The target was zebrafish Band 4.1-like protein 4 (epb41l4a).

Target sequence: FYCEVLLLDESKLILTTQQQGIKKSTRGSVVLDYVFSHVNLAETEYFGVRYCDRSHQTFWLDPSKTLAEHKDLIATGPPYTLYFGVKFYAEDPGKLKEEITRYQFFLQVKQDVLQGRLPCAFNISAQLAALAIQSELGDYDPYKHTAGYVSEYRFVPDQKEDLEDSIEQIHKTLLGQVPAEAENNYLAIAKTLEMYGVDLHPVFGEKQAEYFLGLTPVGVVVYKNKTQVGKYFWPRITKVYFKETQFELRVLGRDCNETSFFFDAASKTACKNLWKCCVEHHTFFRMPE

Starting nanobody, numbered sequentially rather than by an antibody scheme: ELQLVESGGGLVQAGGSLTVSCAASGFTFSDYAMGWSRQAPGKERELVAMIVSERIQDYADTVEGRFTISRDNAKNTLYLQMNSLKPEDTAMYYCVAGGEGTFDTQPEMYDYWGQGTQVTVSG

This is the structural model for those sequences.
């Protein structure tokens, strides 16, 4: 067994049979515990480890199953590639108890912005990027930060010179913010964005109409043409069911009437994964912590 | 073939605790969503707790924080730990099972039912 776990700081953790005793009979929880220990996490409930199958669908490693029971992972290797990340996005990352947990959230959300999963308007992009630079470089220093220094870093998918100029101007205003403070301020802004903590799953409605279901900290959101067309809070969701490729969500309305919504996933595998992610979110976000 | 047998019911004083259990046979226990449904005299059936795994479970608002559902797949046994019991918890408690893909806060998706165990809370 040979596995690379990609961490949010872009480093790798190598797990092998020879070094850690990890075999296909090893449970996912053992792999997760190695990763959590390596990054010094105590607030582990927000985090998981992902893998991609040959069809480019992503799955969370199940802590209760053996690695051999993850058949779509086993089919991809050896070697295997796993991705550490935030599984359940805290609605308010500022309430996380430990700085190391907030740091990992900061790294994840920074990646989400860079990869285009968390869209931001120009002004918000400049503020977030300036806070990321303040965390990385510290205070603006005209002897160290010569013209064009921002261009050495990537913060957004389409980073143009006008944005970089704005980032520099904002960085100059952040004097005295220590890295942890800048990272917390980054999260305080990012948590307010529409797509913060949204796990998107493509589905089809009537007449093969394309939708996305977003699994979010507050509930399930339905998107059509990048526009929210429905939002159902976790406490109002009374049934989550799948059979074959059909996915059912039943919600309790304000009039105490229940309504079921039906969608089709692209495959049986995609449908089961959507169901599992959805019910895991439902459990997590309904339980007080 | 498929059998669900509850045990552990009885009389308990208000504020007390009780554990009921369900022995399952005739099927692959780990493949099923499991739950506890109760029915008091003159009342509709209520699903009080359900579990697929430690990370996939739900509770009725009436018992949240007081009841804990758990399962032991090695022993094919389902448990309900009931704490801070109230007279309103007096009911027949049924072990229930539902097939793959089931996550439902209501009892009708659970096709298999045991005979029940009576829990009576006095005081």
């Amino acid at each position: 067994f040979y596995c690379e776990v990609l961490l949010l700081d872009e480093s790798k953790l190598i797990l092998t049979t020879q070094q850690q005793g990890i075999k296909k009979s090893t449970r996912g929880s053992v792999v997760l515990d190695y990763v959590f220990s390596h990054v010094n996490l105590a607030e582990t409930e927000y985090f998981g480890v992902r893998y991609c199958d040959r069809s480019h669908q992503t799955f969370w490693l199940d802590p209760s199953k053996t690695l051999a029971e993850h058949k779509d992972l086993i089919a991809t290797g050896p070697p295997y590639t796993l991705y550490f990340g935030v599984k359940f996005y805290a609605e308010d990352p500022g309430k996380l108890k430990e700085e190391i947990t907030r740091y990992q959230f900061f790294l994840q959300v920074k990646q989400d912005v860079l990869q285009g999963r968390l869209p931001c308007a120009f002004n918000i992009s400049a503020q977030l990027a300036a806070l990321a630079i303040q965390s990385e470089l510290g205070d603006y220093d005209p002897y160290k930060h010569t013209a064009g220094y921002v261009s050495e870093y990537r913060f957004v998918p389409d980073q143009k010179e006008d944005l970089e100029d704005s980032i520099e101007q904002i960085h100059k205003t952040l004097l005295g913010q220590v890295p942890a403070e800048a990272e917390n301020n980054y999260l305080a802004i990012a948590k307010t964005l529409e797509m913060y903590g949204v796990d998107l799953h493509p589905v089809f409605g009537e007449k093969q109409a394309e939708y996305f279901l977003g699994l979010t900290p507050v509930g399930v959101v339905v998107y059509k043409n990048k526009t929210q067309v429905g939002k159902y809070f976790w406490p109002r969701i009374t049934k989550v069911y799948f059979k074959e490729t059909q996915f059912e969500l039943r919600v309790l309305g304000r009039d105490c009437n229940e309504t079921s919504f039906f969608f089709d996933a692209a495959s049986k595998t995609a449908c089961k994964n959507l169901w599992k992610c959805c019910v895991e979110h439902h459990t997590f976000f309904r339980m007080p912590e | 073939e498929l059998q669900l047998v509850e045990s552990g019911g009885g009389l308990v004083q208000a504020g007390g605790s009780l554990t009921v259990s369900c022995a399952a046979s005739g099927f692959t226990f780990s493949d099923y969503a499991m739950g506890w449904s109760r029915q008091a005299p003159g009342k509709e059936r209520e699903l009080v707790a359900m579990i697929v795994s430690e990370r996939i479970q739900d509770y009725a608002d009436t018992v949240e924080g007081r009841f804990t559902i758990s399962r032991d797949n090695a022993k094919n046994t389902l448990y309900l730990q009931m704490n801070s019991l109230k007279p309103e918890d007096t009911a027949m408690y049924y072990c229930v099972a539902g097939g793959e893909g089931t996550f439902d806060t209501q009892p009708e998706m659970y096709d298999y039912w045991g005979q029940g165990t009576q829990v009576t809370v006095s005081g």

All structures and effects on binding described here were computed, not measured.

With the binder's tyrosine 59 changed to isoleucine, the complex was predicted to be far less stable than the starting one. Tyr59, in the CDR2 loop, had only grazed the target's Arg286, yet the variant could not be placed reliably on the target. So slight a contact did not explain the drop.

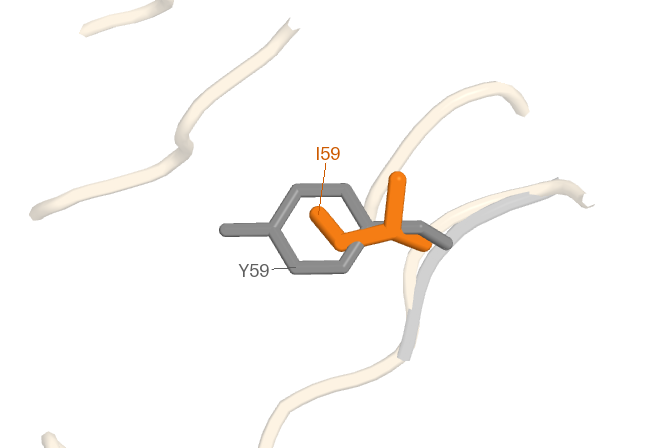
Tyrosine 59 (gray) to isoleucine (orange), with the old binder overlaid on the new pose and no target residues (blue elsewhere) near enough to draw. The close-ups each come from a single predicted structure, whose polar contacts are dashed; a bond that most other predictions lack is treated as absent in the text.

For threonine 102 to serine, in CDR3, the computed call was much weaker binding than the start. Thr102 had lightly touched the target's Val240, Tyr241 and Trp275, and serine left no trustworthy pose. The missing methyl group may have helped shape the loop.

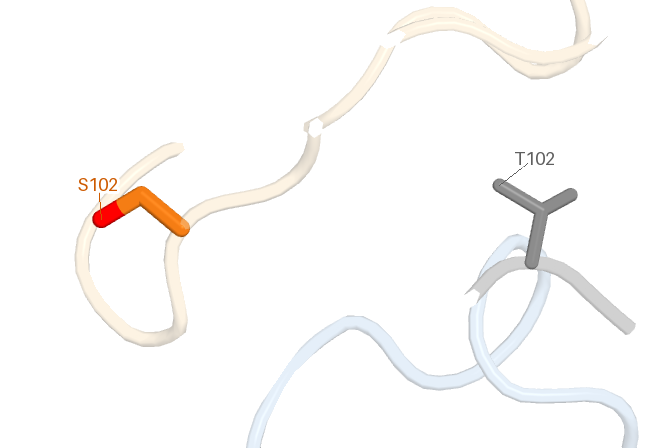
Threonine 102 to serine, with the old binder overlaid on the new pose and no target residue close enough to show.

The predicted outcome for glutamate 100 to serine plus glutamine 106 to serine was a large loss against the start. In CDR3, Glu100 had rested against the target's Phe242 and formed a salt bridge with Lys272, while Gln106 had hydrogen-bonded to the target's Glu258. No convincing complex emerged. Short, neutral serines probably could not replace those contacts, though either mutation might have been responsible.

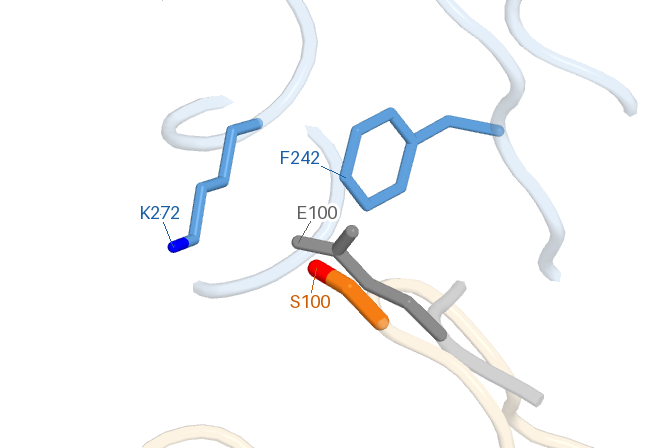
Glutamate 100 to serine, with the target's Phe242 and Lys272.

Under glycine 101 to alanine, predicted affinity fell far below that of the start. The backbone of this CDR3 glycine had hydrogen-bonded to the target's Trp275 and to the backbone of its Phe242. Alanine gave no dependable pose, suggesting that even a methyl group crowded this close approach or distorted the loop.

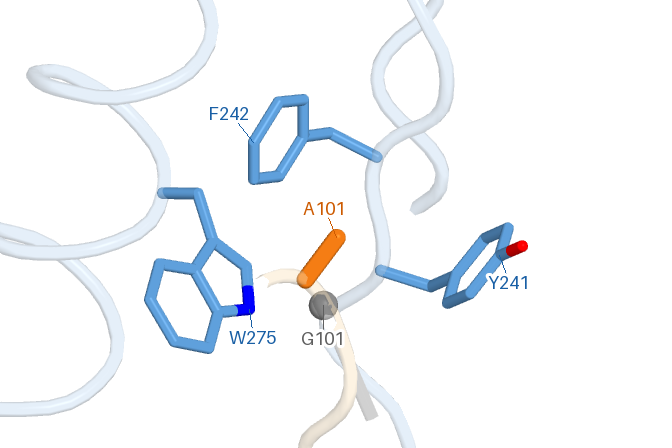
Glycine 101 to alanine, with the target's Tyr241, Phe242 and Trp275.

When the starting binder instead acquired threonine 102 to asparagine, the modelled complex was far less stable, with no reliable placement. Asparagine, like serine, is polar but lacks threonine's branch next to the backbone. That shape may have mattered more than Thr102's faint contacts.

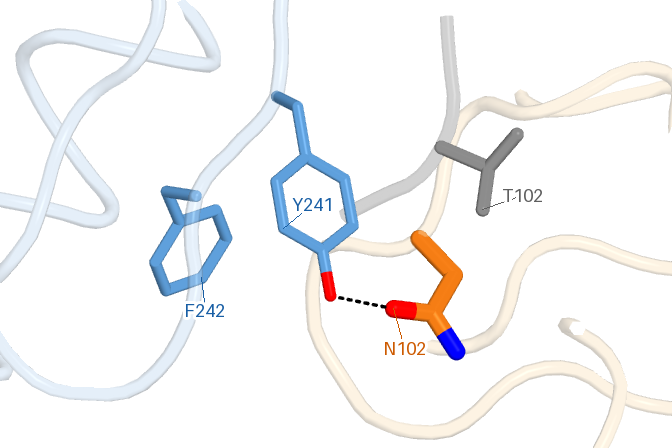
Threonine 102 to asparagine, with the target's Tyr241 and Phe242.

For aspartate 58 to tyrosine, phenylalanine 103 to tyrosine and glutamine 106 to asparagine together, the computed call was improved binding over the start. In CDR3, Tyr103 kept phenylalanine's backbone hydrogen bond to the target's Val240 and its packing against Val240, Val279 and His282. It also added a hydrogen bond to that histidine, a natural partner for a hydroxyl group.

In CDR2, Tyr58 lay against the target's Arg286, replacing a salt bridge, and the neighboring Tyr59 gained a backbone hydrogen bond to the same arginine. The binder's Asn106 gave up the bond to the target's Glu258 and only brushed Arg250, while the binder's Met109 lost its packing against the target's Lys239 and Tyr241. No single mutation could be credited, and all three were carried forward.

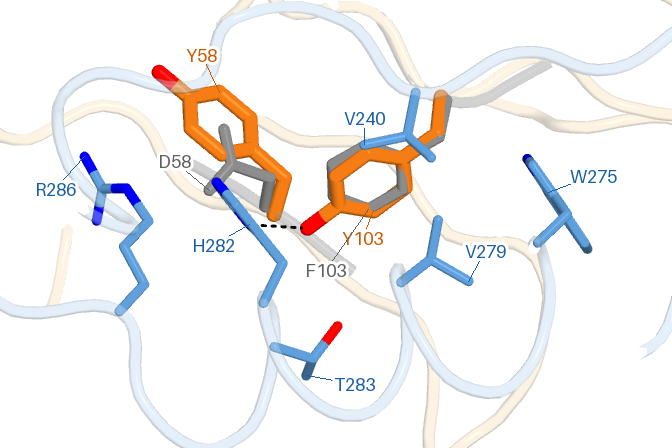
Phenylalanine 103 to tyrosine and aspartate 58 to tyrosine, with target residues including Val240, Val279, His282 and Arg286.

Against the best design so far, methionine 109 to arginine was predicted to be a wash. This CDR3 methionine had hardly reached the target's Arg250. Arginine put a like charge beside it, and the binder's Tyr59 lost its bond to the target's Arg286. The contacts did not explain why this cost so little, and the mutation was not kept.

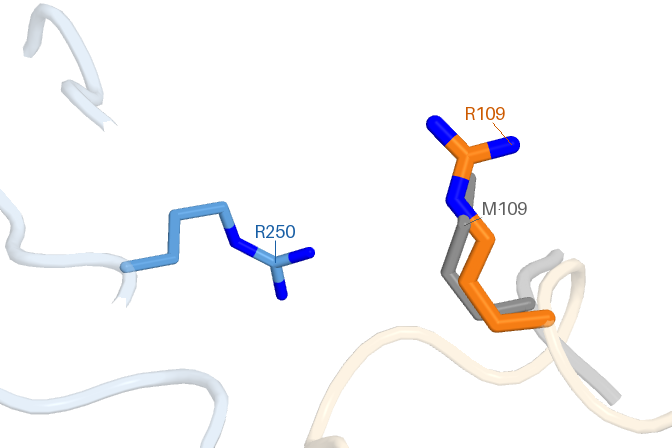
Methionine 109 to arginine, with the target's Arg250.

Under methionine 109 to aspartate, predicted affinity moved upward. A glancing contact with the target's Arg250 became a salt bridge. Neither methionine nor arginine could offer an opposite charge, so that pairing was the likely source of the gain. Asp109 joined the best design so far.

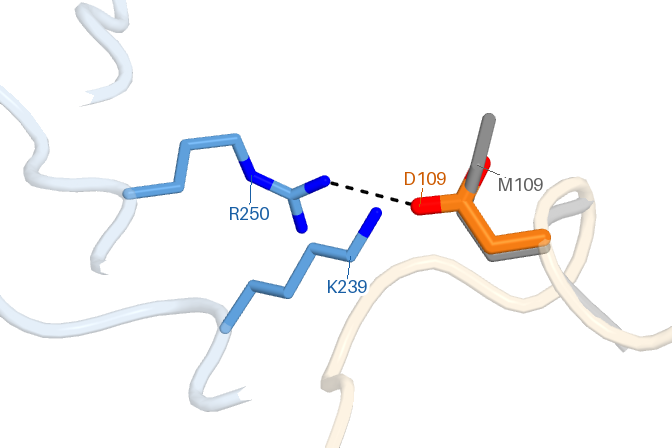
Methionine 109 to aspartate, with the target's Lys239 and Arg250.

With glutamine 57 to threonine and asparagine 106 to glutamate, the complex was expected to be about as stable as before. In CDR2, Thr57 preserved a backbone hydrogen bond to the target's Thr283. Glu106 turned a faint contact with the target's Arg250 into a salt bridge, but sat near the target's similarly charged Glu258.

Elsewhere, the binder's Arg55 gained salt bridges to the target's Asp62 and Glu280 while approaching its positive Lys276, and the binder's Val52 lost its packing against the target's Trp275. Gains and penalties may have cancelled out. Neither mutation was kept.

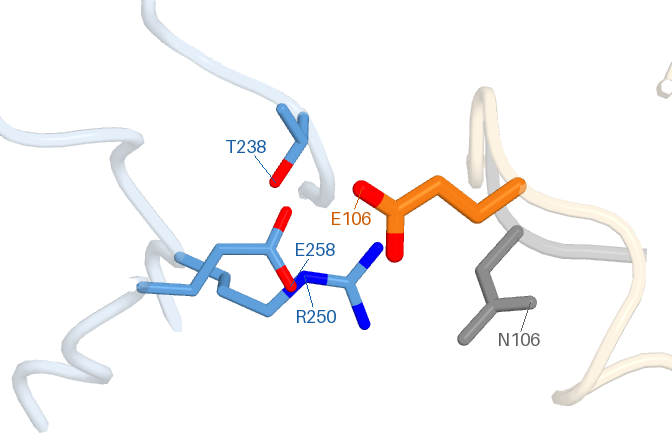
Asparagine 106 to glutamate, with the target's Thr238, Arg250 and Glu258.

For valine 52 to serine, tyrosine 103 to asparagine and threonine 105 to glutamine, the computed call was far weaker binding than the best design so far. Val52, in CDR2, had leaned on the target's Trp275. In CDR3, Tyr103 had nestled among the target's Val240, Val279 and His282, and Thr105 had held the target's Thr238 through packing and hydrogen bonds. The variant had no credible pose. Losing the aromatic ring was a plausible cause, but it was not tested alone.

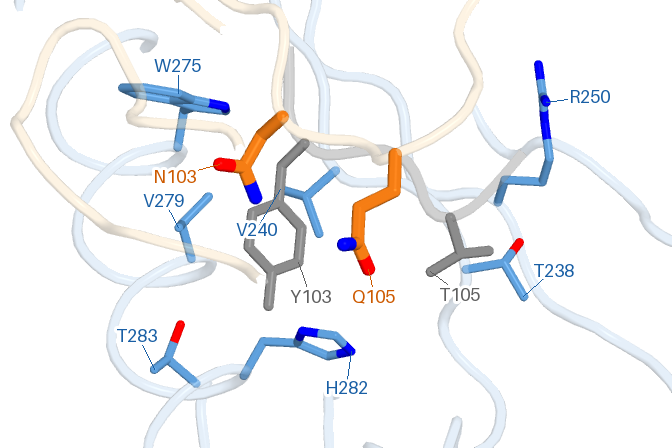
Tyrosine 103 to asparagine and threonine 105 to glutamine, with target residues including Thr238, Val240, Val279 and His282.

The predicted outcome for valine 52 to threonine, isoleucine 56 to serine and glycine 99 to aspartate was a slight gain over the best design so far. Thr52, shaped much like valine, stayed against the target's Trp275. Ser56 only skimmed the target's Val279, Glu280 and Thr283, where isoleucine had packed against the first two. In CDR3, Asp99 touched and hydrogen-bonded to the target's Tyr241, whereas glycine had made no lasting contact.

The binder's Glu54 also gained a salt bridge to the target's Lys65 and packing against Lys272, though it neared the negative Asp62. The binder's Arg55 left the target's Pro63 and Lys87. The new contacts may have just outweighed the lost packing, and all three mutations were carried forward.

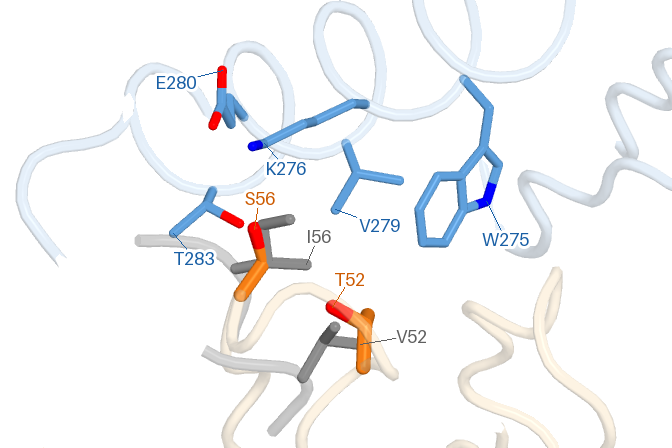
Isoleucine 56 to serine and valine 52 to threonine, with target residues including Trp275, Val279 and Glu280.

Under threonine 105 to asparagine, predicted affinity hardly moved. Asn105 kept the backbone pairing and packing with the target's Thr238, but traded a side-chain hydrogen bond there for one to Arg250. The binder's Asp104 gained a salt bridge to the target's Lys239. The exchange appeared even, and Thr105 stayed.

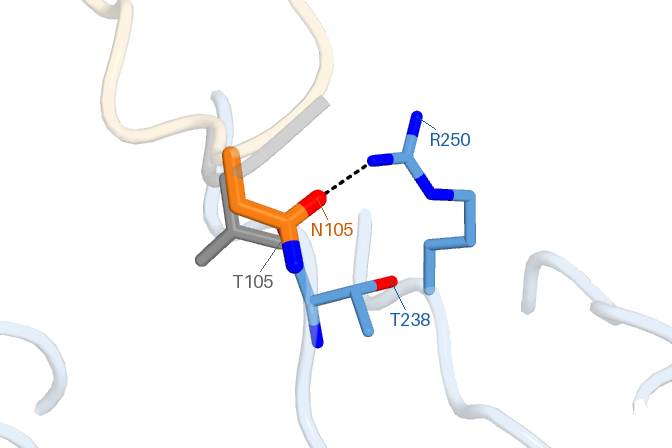
Threonine 105 to asparagine, with the target's Thr238 and Arg250.

With arginine 55 to histidine, in CDR2, the modelled complex was about as stable as the best design so far. Arginine had merely grazed the target's Ser64, and histidine found no consistent partner. The binder's Glu64 gained packing against the target's Pro288, and its Asp104 a salt bridge to the target's Lys239. These perhaps offset the contacts that the binder's Tyr58 and Tyr59 lost with the target's Arg286. Arg55 stayed.

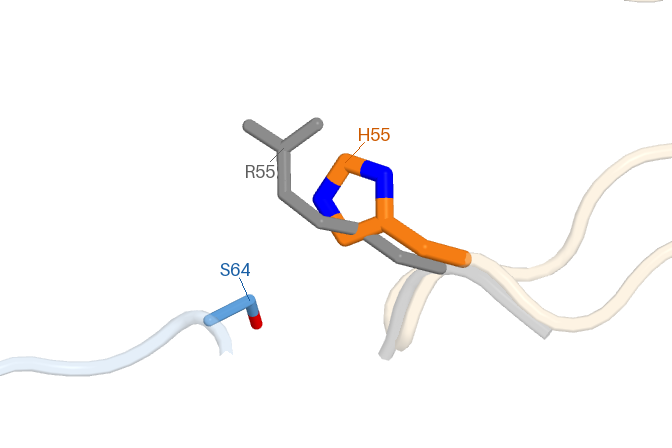
Arginine 55 to histidine, with the target's Ser64.

For tyrosine 59 to glutamine, aspartate 104 to glutamate and aspartate 109 to tryptophan, the computed call was weakened binding relative to the best design so far. Gln59 retained the backbone hydrogen bond to the target's Arg286, and Glu104 still lay against the target's Lys239 and paired with Arg250. Trp109, however, replaced a salt bridge to that Arg250 with a marginal touch. This was the likeliest cause, although the other mutations could have contributed.

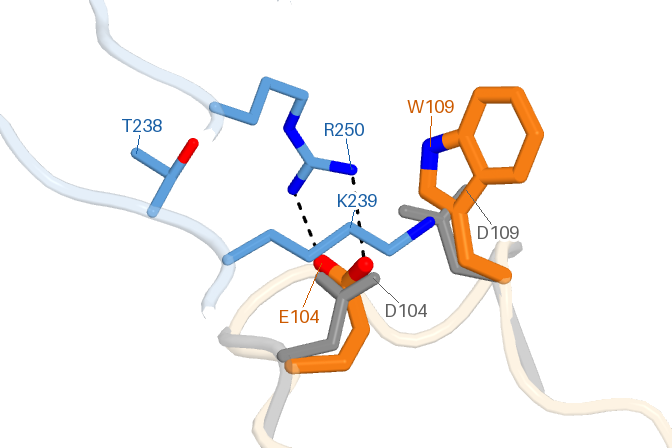
Aspartate 104 to glutamate and aspartate 109 to tryptophan, with the target's Thr238, Lys239 and Arg250.

The best design overall carried seven new residues: Thr52, Ser56, Tyr58, Asp99, Tyr103, Asn106 and Asp109. It was predicted to bind far better than the start, with a confidently modelled interface.

Its sequence: ELQLVESGGGLVQAGGSLTVSCAASGFTFSDYAMGWSRQAPGKERELVAMITSERSQYYADTVEGRFTISRDNAKNTLYLQMNSLKPEDTAMYYCVAGDEGTYDTNPEDYDYWGQGTQVTVSG

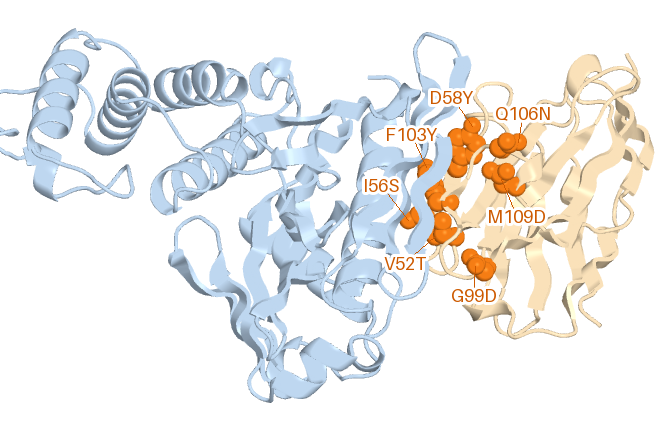
The whole final complex, with the target pale blue, the binder pale orange and side chains that differ from the start as orange spheres.

For this target, the predictions favored a CDR3 whose backbone at positions 101, 103 and 105 paired with the target's strand from Thr238 to Phe242. That loop did best with glycine at 101, threonine at 102 and an aromatic ring at 103, where tyrosine could also hydrogen-bond to the target's His282. Acidic side chains suited the surrounding surface: Asp104 and Asp109 for the target's Arg250, Glu100 for its Lys272, and Asp99 for its Tyr241.

Outside CDR3, the favored designs set a small branched residue at 52 against the target's Trp275, and met the target's Arg286 with the binder's Tyr58, Tyr59 and framework Asp61. Binder positions 55, 57, 105 and 106 tolerated some change. The predictions argued against alanine at 101, serine or asparagine at 102, and isoleucine at 59, even though the original residues at 102 and 59 made only light contact at the start. They also argued against giving up the negative charge at 109 and, less certainly, the charge at 100 or the ring at 103.